# Designing an antibody Fv against a Gracilibacteria transcriptional repressor

The target is a transcriptional repressor, or possibly one domain of it, from an unclassified Candidatus Gracilibacteria: MNIEKILKDHKKRITNERIEIFDFISKKHIFDANDIINNFKNIGRASVFRTINLFLEIGIIRKIKSTKNGDSYEIVDKKHSHEHMECEYCGKVLSFGSEDIYKNLEKEAKKLGFKIEDKSINISGKCKKCNKK

The starting Fv has a heavy chain (HC) and a light chain (LC), each numbered sequentially: VH: QVQLVQSGAEVKKPGSSVKVSCKASGYTFTRNAMHWVRQAPGQGLEWMGVILPFSGLTDYNQRFKGRVTITADESTSTAYMELSSLRSEDTAVYYCAREDPYSYAFDYWGQGTLVTVSS VL: DIVMTQTPLSLSVTPGQPASISCRSSRSVVDSSGDTDLHWYLQKPGQSPQLLIYKVSNRHIGVPDRFSGSGSGTDFTLKISRVEAEDVGVYYCSQHYDMPYTFGQGTKLEIK

This is the structural model for those sequences.
């Protein structure tokens, strides 16, 4: 994914700050605003918020629904749809996605004569650490 | 022809809450951050917080210690600021202000809403 | 919090004469992209604030060219080359670099 081309195609200013933030979040699977703030000591909170908002607007990241730890984000990967599991005890978020899962959802919808236009999968439970006895 | 129109003046008792509205027109509401700034009588300007309506991200001046809540309703292009546990020192004119995404300055301001807190 | 300090807090100026207002930030307000998020506002009597100068030296649309801004680092200046009656009001510098955004105390400009 070429951030400079994406910014240019959306008529957005190409800045070193935006490139550096994008490179950082590309290495993380899931991130929040504090991850960026803590990694870049010379980028203010306002700049981080503006960058997250911009990346959401142009669609290169999306918001992950979370009930425990506030808002988190991930890079949009058009090849794979990613769903999330949240640990109810520590707030850890795990990602998953499979062609087989989505094919089975389509199969079940067809049995009912239903056309899927949108879906939202919310999974909560215990992560490996919290499930250990 | 950007316009920010705020709700009318309010008189409140200590301990109560106030919710000021700011209706935006003349631009795409979700493209700009909306800020709230207050001014006590004869005093300077004090930043209260911000909402980015597209993302829902908010940040607040810690001086208010959780008494401020800023929200936005995209369907009505309206931002709201609610200040709870009012005190007499909260008597001020409250402004909404739009942030320009290129200059990061407040390029348009609402007309202001006077909130008077008295017993 | 970044403290913004304006001097003077009050000016009394004869029409046609220059005016100069200083603003100092307690820390740098230059972001990692090299932009300086220092802005100037004018609040005329009975009105909301209005943007004059953004990012140190750029005049907002409709602002007369007798207004100019300069500065770097932590020291900034607003100049009015020839004060007119319509320039009366309170001038604020503001940093929009880091939250909370902060304003100078204001400089009240009056006509002698």
């Amino acid at each position: 994914m070429n951030i400079e081309k994406i910014l240019k195609d959306h008529k957005k200013r190409i800045t070193n700050e935006r490139i550096e933030i994008f490179d950082f979040i590309s290495k993380k699977h899931i991130f929040d605003a504090n991850d960026i703030i803590n990694n870049f000591k010379n980028i203010g909170r306002a700049s981080v918020f503006r960058t997250i908002n911009l990346f959401l607007e142009i669609g290169i990241i999306r918001k992950i629904k979370s009930t425990k730890n506030g808002d988190s984000y991930e890079i949009v990967d058009k090849k794979h749809s990613h769903e999330h599991m949240e640990c109810e005890y520590c707030g850890k978020v795990l990602s998953f996605g499979s062609e087989d899962i989505y094919k089975n959802l389509e199969k079940e919808a067809k049995k009912l004569g239903f056309k899927i236009e949108d879906k939202s999968i919310n999974i909560s439970g215990k992560c490996k650490k919290c499930n250990k006895k | 022809q950007v316009q920010l129109v705020q709700s009318g003046a309010e008189v409140k008792k200590p301990g109560s809450s106030v919710k000021v509205s700011c209706k935006a027109s003349g631009y795409t509401f979700t493209r700009n951050a909306m800020h709230w700034v207050r001014q006590a009588p004869g005093q300077g300007l004090e930043w209260m917080g911000v909402i980015l309506p597209f993302s829902g991200l908010t940040d607040y001046n810690q001086r208010f210690k959780g008494r401020v809540t800023i929200t936005a309703d995209e369907s009505t292009s309206t931002a709201y600021m609610e200040l709870s546990s009012l005190r007499s020192e909260d008597t001020a004119v409250y402004y909404c202000a739009r942030e320009d995404p290129y200059s990061y300055a407040f390029d348009y301001w609402g007309q202001g809403t006077l909130v008077t807190v008295s017993s | 919090d970044i403290v913004m300090t304006q001097t003077p807090l009050s000016l009394s100026v004869t029409p046609g004469q220059p005016a100069s207002i200083s603003c100092r930030s307690s820390r740098s307000v230059v972001d990692s992209s090299g932009d300086t998020d220092l802005h100037w506002y004018l609040q005329k009597p009975g009105q909301s604030p209005q943007l004059l100068i953004y990012k140190v030296s750029n005049r907002h649309i409709g602002v007369p060219d007798r207004f100019s801004g300069s500065g770097s680092g932590t020291d900034f200046t607003l100049k009015i080359s020839r004060v007119e009656a319509e320039d009366v009001g309170v001038y604020y510098c503001s940093q929009h670099y880091d939250m909370p955004y902060t304003f100078g105390q204001g400089t009240k400009l009056e006509i002698k």

The site centres on a target helix bearing Arg45, Ala46, Phe49, Arg50, Asn53, Leu56 and Glu57. The HC also reaches strand residue Lys63, while CDR-L1 faces Arg13 and Glu17.

All structures and binding changes here are computed, and none has been checked by measurement. Each trial is compared with the parent sequence, the best design up to that point.

## Trial 1

What does HC F54I + LC S33D do? The pair is predicted to strengthen binding greatly and becomes the parent sequence.

In CDR-H2, Ile54 keeps the phenylalanine's packing on target Leu56 but not on Glu57. In CDR-L1, Ser33 only grazed the target, whereas Asp33 packs against Thr15 and hydrogen-bonds to it, despite Glu17's like charge nearby. HC Ser55 also trades its bonds to target Asn53 for one to Tyr73. Neither mutation can be credited alone.

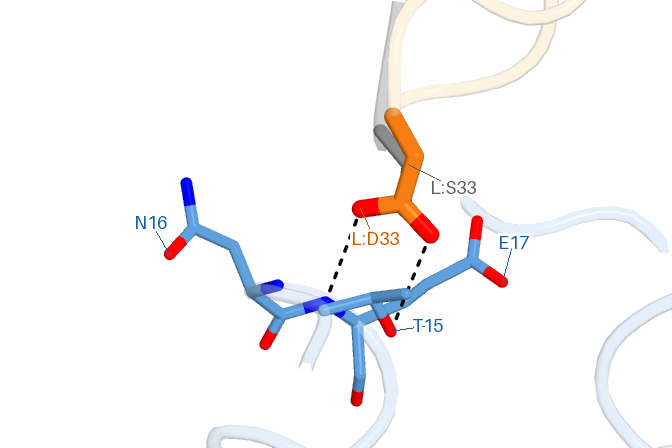
LC S33D beside target Thr15, Asn16 and Glu17, with the old side chain gray, the new one orange and target residues blue. Here and below, any dashes link polar atoms that lie close in one sampled model; some don't hold up in repeat predictions, and the text doesn't count them.

## Trial 2

How does HC I54N + LC D98E fare? It ranks far worse and is dropped.

In the parent sequence, Ile54 rests on target Leu56, and Asp98 in CDR-L3 bonds to the backbone of target Arg45. The variant has no reliable pose, so its contacts cannot explain the result.

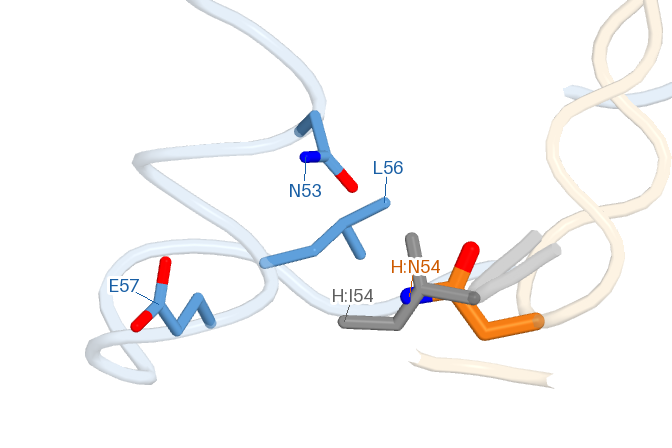
HC I54N with target Asn53, Leu56 and Glu57.

## Trial 3

What follows from HC A33M + LC Y101F? The modelled interaction gets stronger, and both mutations are carried forward.

Ala33 in CDR-H1 had no stable contact, but the longer Met33 reaches target Phe49, Arg50 and Asn53. In CDR-L3, Phe101 sits against Ala46, without the hydroxyl that bonded to Arg50. LC Asp37 also loses its salt bridge to Arg50. The added packing plausibly outweighs these polar losses.

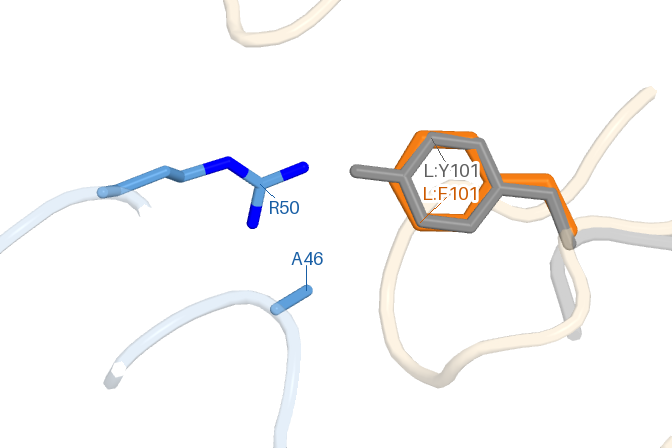
LC Y101F with target Ala46 and Arg50.

## Trial 4

What is the effect of HC T30I + S55R? It is predicted to impair binding severely.

Position 30 contributes little as either residue. Ser55, however, bonded to target Tyr73 and made a backbone hydrogen bond with Lys63, while Arg55 only skims Lys63, Lys65 and Asp71. HC Leu52 also leaves target Phe49. A long cation probably fits poorly beside two lysines.

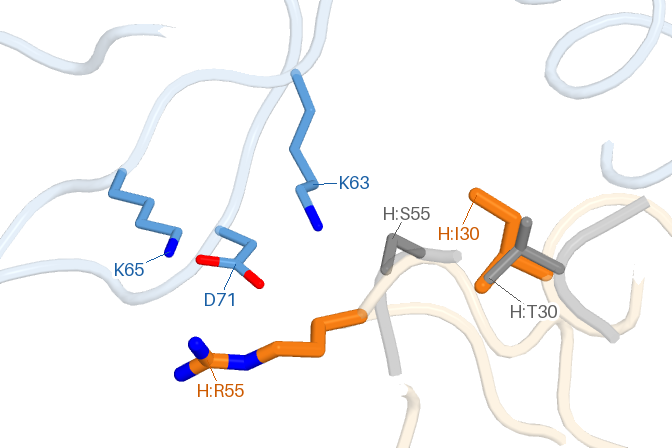
HC S55R + T30I near target Lys63, Lys65 and Asp71, with the old binder overlaid on the new pose.

## Trial 5

Where does HC L57Y + T58V rank? It ranks far lower than the parent sequence.

Leu57 lay against target Phe49 and Ile52, whereas Tyr57 meets Phe49 and Ala33. Position 58 remains peripheral. HC Leu52 loses target Phe49 and HC Met33 loses Arg50, suggesting that the bulky ring disturbs neighbouring packing. New LC polar contacts do not compensate.

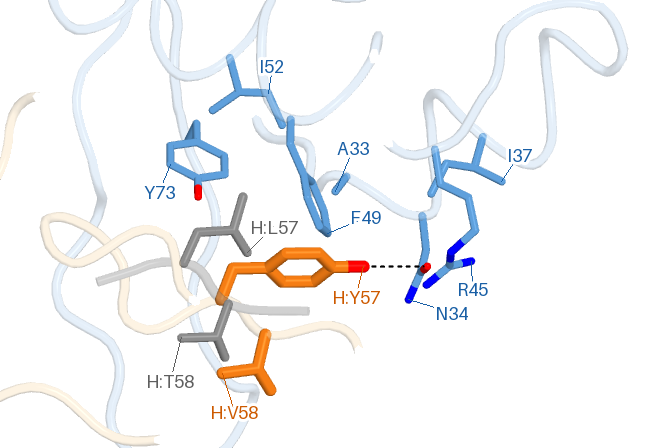
HC L57Y + T58V with target residues including Ala33, Phe49 and Ile52.

## Trial 6

What happens with HC E99L + Y104D in CDR-H3? The pair is predicted to weaken binding.

Glu99 formed a salt bridge with target Arg50, and Tyr104 packed against it. Now Leu99 and Asp104 both pack there, while Asp104 and LC Asp37 supply salt bridges. The placement of acid and ring may matter more than simply pairing the charge.

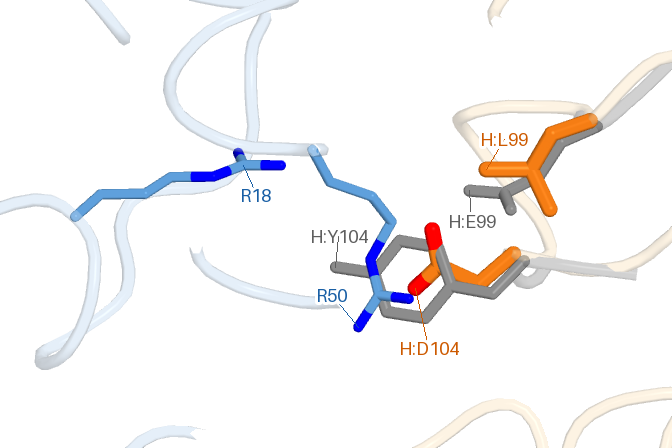
HC Y104D + E99L with target Arg18 and Arg50.

## Trial 7

How does HC M33V + E99R compare? It ranks far worse, and no dependable pose emerges.

Valine is probably too short to reproduce Met33's packing on target Phe49, Arg50 and Asn53. Arg99 would put a like charge where Glu99 paired with Arg50. Both explanations are inferences from the parent structure.

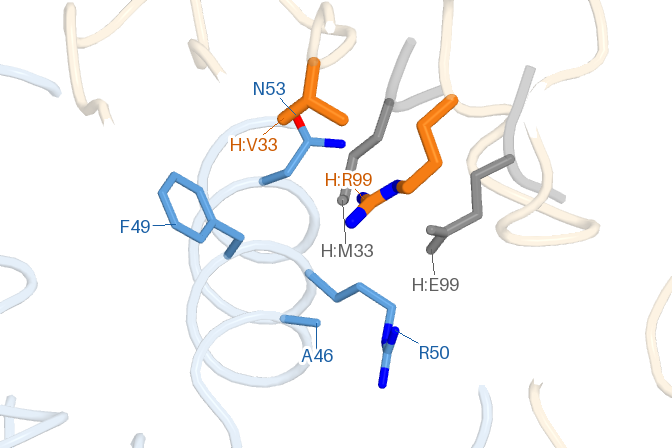
HC M33V + E99R with target Ala46, Phe49, Arg50 and Asn53.

## Trial 8

What does LC D31S do on its own? Predicted binding is essentially unchanged, so the parent sequence stays.

Serine removes a negative charge near target Glu17 and makes little contact itself. Elsewhere, LC Asp37 gains a salt bridge to Arg50 and HC Arg31 loses one to Glu57. Any repulsion from Asp31 appears minor or offset.

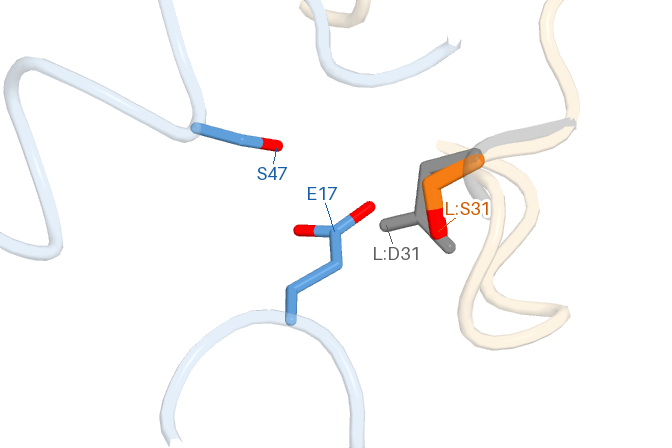
LC D31S with target Glu17 and Ser47.

## Trial 9

What comes of HC I54D + S55N? The modelled interaction gets much weaker.

Asn55 preserves the serine's hydrogen bonds to target Lys63 and Tyr73. Asp54, though, gives up the packing on Leu56 and Glu57 that Ile54 makes in this parent. A negative charge beside a leucine and a glutamate is the likelier problem, although it is not tested alone.

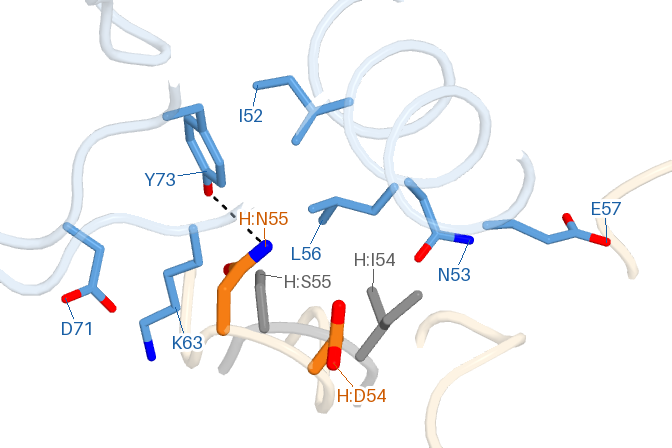
HC S55N + I54D with target residues including Leu56, Glu57, Lys63 and Tyr73.

## Trial 10

How does LC D35Y + D98G perform? It ranks lower and is not kept.

Tyr35 in CDR-L1 packs against target Arg13 but forfeits the aspartate's salt bridge, a likely cost. Gly98 removes only glancing contacts with Gly44 and Arg45. The losses spread further: HC Arg31 parts from Glu57, HC Met33 from Arg50, and LC Asp33 stops packing on Thr15.

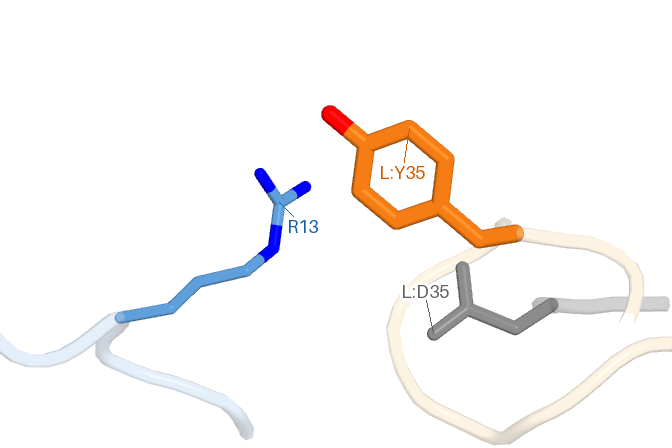
LC D35Y with target Arg13.

## Trial 11

What does HC I54N + LC D98E do on the current parent sequence? It ranks about the same and is not adopted.

Asn54 still touches target Leu56 and replaces packing on Glu57 with hydrogen bonds to Asn53. Glu98 has no lasting contact, where Asp98 had little. The same pair ranked far worse in trial 2, before HC A33M + LC Y101F, so its predicted effect seems to depend on the background.

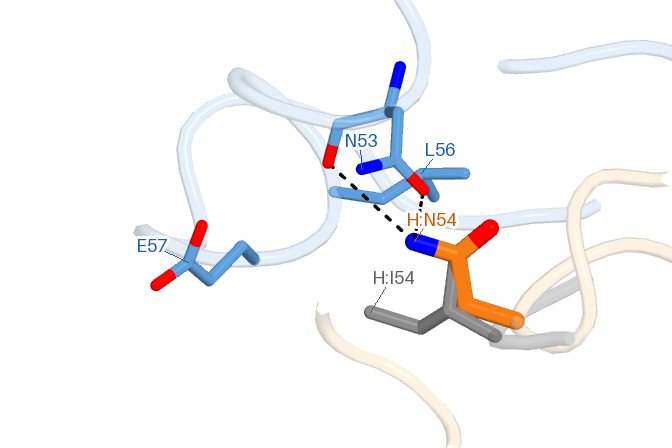
HC I54N with target Asn53, Leu56 and Glu57.

## Trial 12

What about HC Y102R + LC K55S? The modelled interaction hardly changes, and the parent sequence stands.

Tyr102 in CDR-H3 only brushed target Lys12, and Arg102 finds no steady partner. Ser55 in CDR-L2 removes a positive charge near target Arg13 without making a contact. Both positions look peripheral.

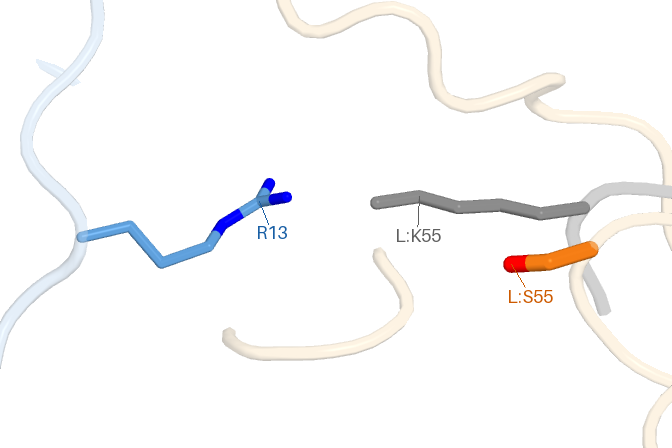
LC K55S with target Arg13.

## Trial 13

What is the result of LC F101L? It ranks level with the parent sequence, which is retained.

The smaller leucine loses the ring's contact with target Ala46, while HC Glu99 adds packing on Arg50. An aromatic residue here appears dispensable.

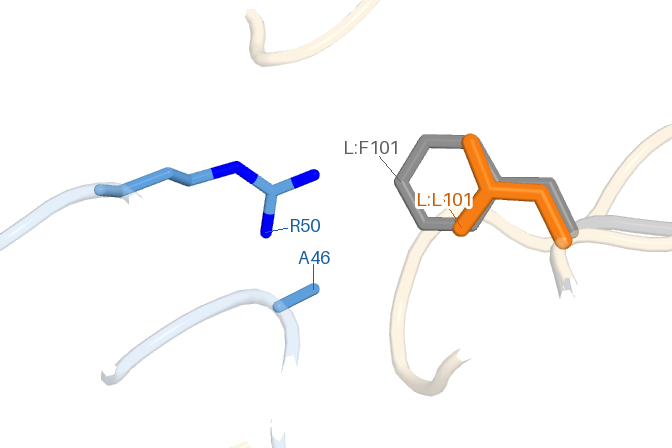
LC F101L with target Ala46 and Arg50.

## Trial 14

What does HC L52I do? It is predicted to improve binding and is kept.

Both isomers pack against target Phe49, Ile52 and Asn53, and HC Leu57 gains contact with Asp71. Branching nearer the backbone may seat CDR-H2 more snugly, but the contacts alone do not explain the gain.

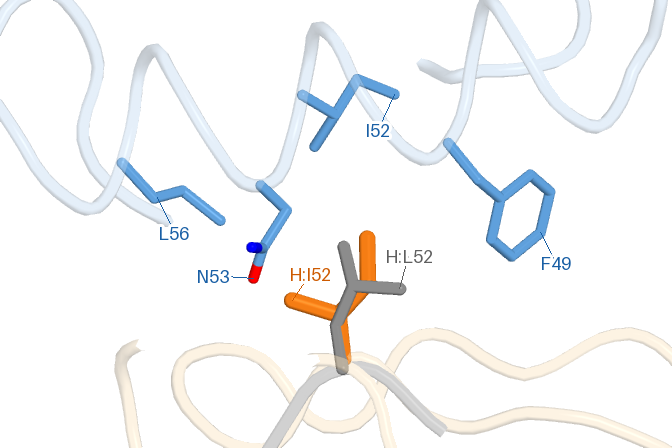
HC L52I with target Phe49, Ile52, Asn53 and Leu56.

## What this target wants from a binder

The best design carries HC A33M + L52I + F54I and LC S33D + Y101F. It ranks far better than the start and has a confidently predicted interface: VH: QVQLVQSGAEVKKPGSSVKVSCKASGYTFTRNMMHWVRQAPGQGLEWMGVIIPISGLTDYNQRFKGRVTITADESTSTAYMELSSLRSEDTAVYYCAREDPYSYAFDYWGQGTLVTVSS VL: DIVMTQTPLSLSVTPGQPASISCRSSRSVVDSDGDTDLHWYLQKPGQSPQLLIYKVSNRHIGVPDRFSGSGSGTDFTLKISRVEAEDVGVYYCSQHYDMPFTFGQGTKLEIK

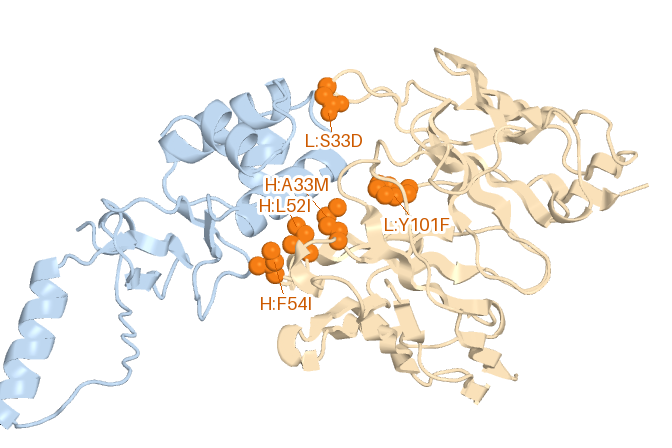
The final complex, with the target pale blue, the binder pale orange and side chains that differ from the start as orange spheres.

The predictions favor nonpolar, nonaromatic side chains around target Phe49: HC Met33, Val50, Ile52 and Leu57. Only the preference for isoleucine at HC 52 is isolated by a single mutation. Beside this core, they favor an uncharged residue such as isoleucine at HC 54 against Leu56, and a small polar one at HC 55 for Lys63 and Tyr73.

The favored designs also pair charges: HC Glu99 with target Arg50, backed by HC Tyr104's ring; HC Asp59 with Arg45; LC Asp35 with Arg13; and HC Arg31 with Glu57. LC Asp33 reaches Thr15, while LC 31, 55 and 101 and HC 102 appear tolerant.

The predictions argue against arginine at HC 55 or 99, aspartate at HC 54, tyrosine at HC 57, a shortened HC 33, and removal of the acids at HC 99 or LC 35. Each of these warnings comes from a paired mutation, so the individual costs remain uncertain.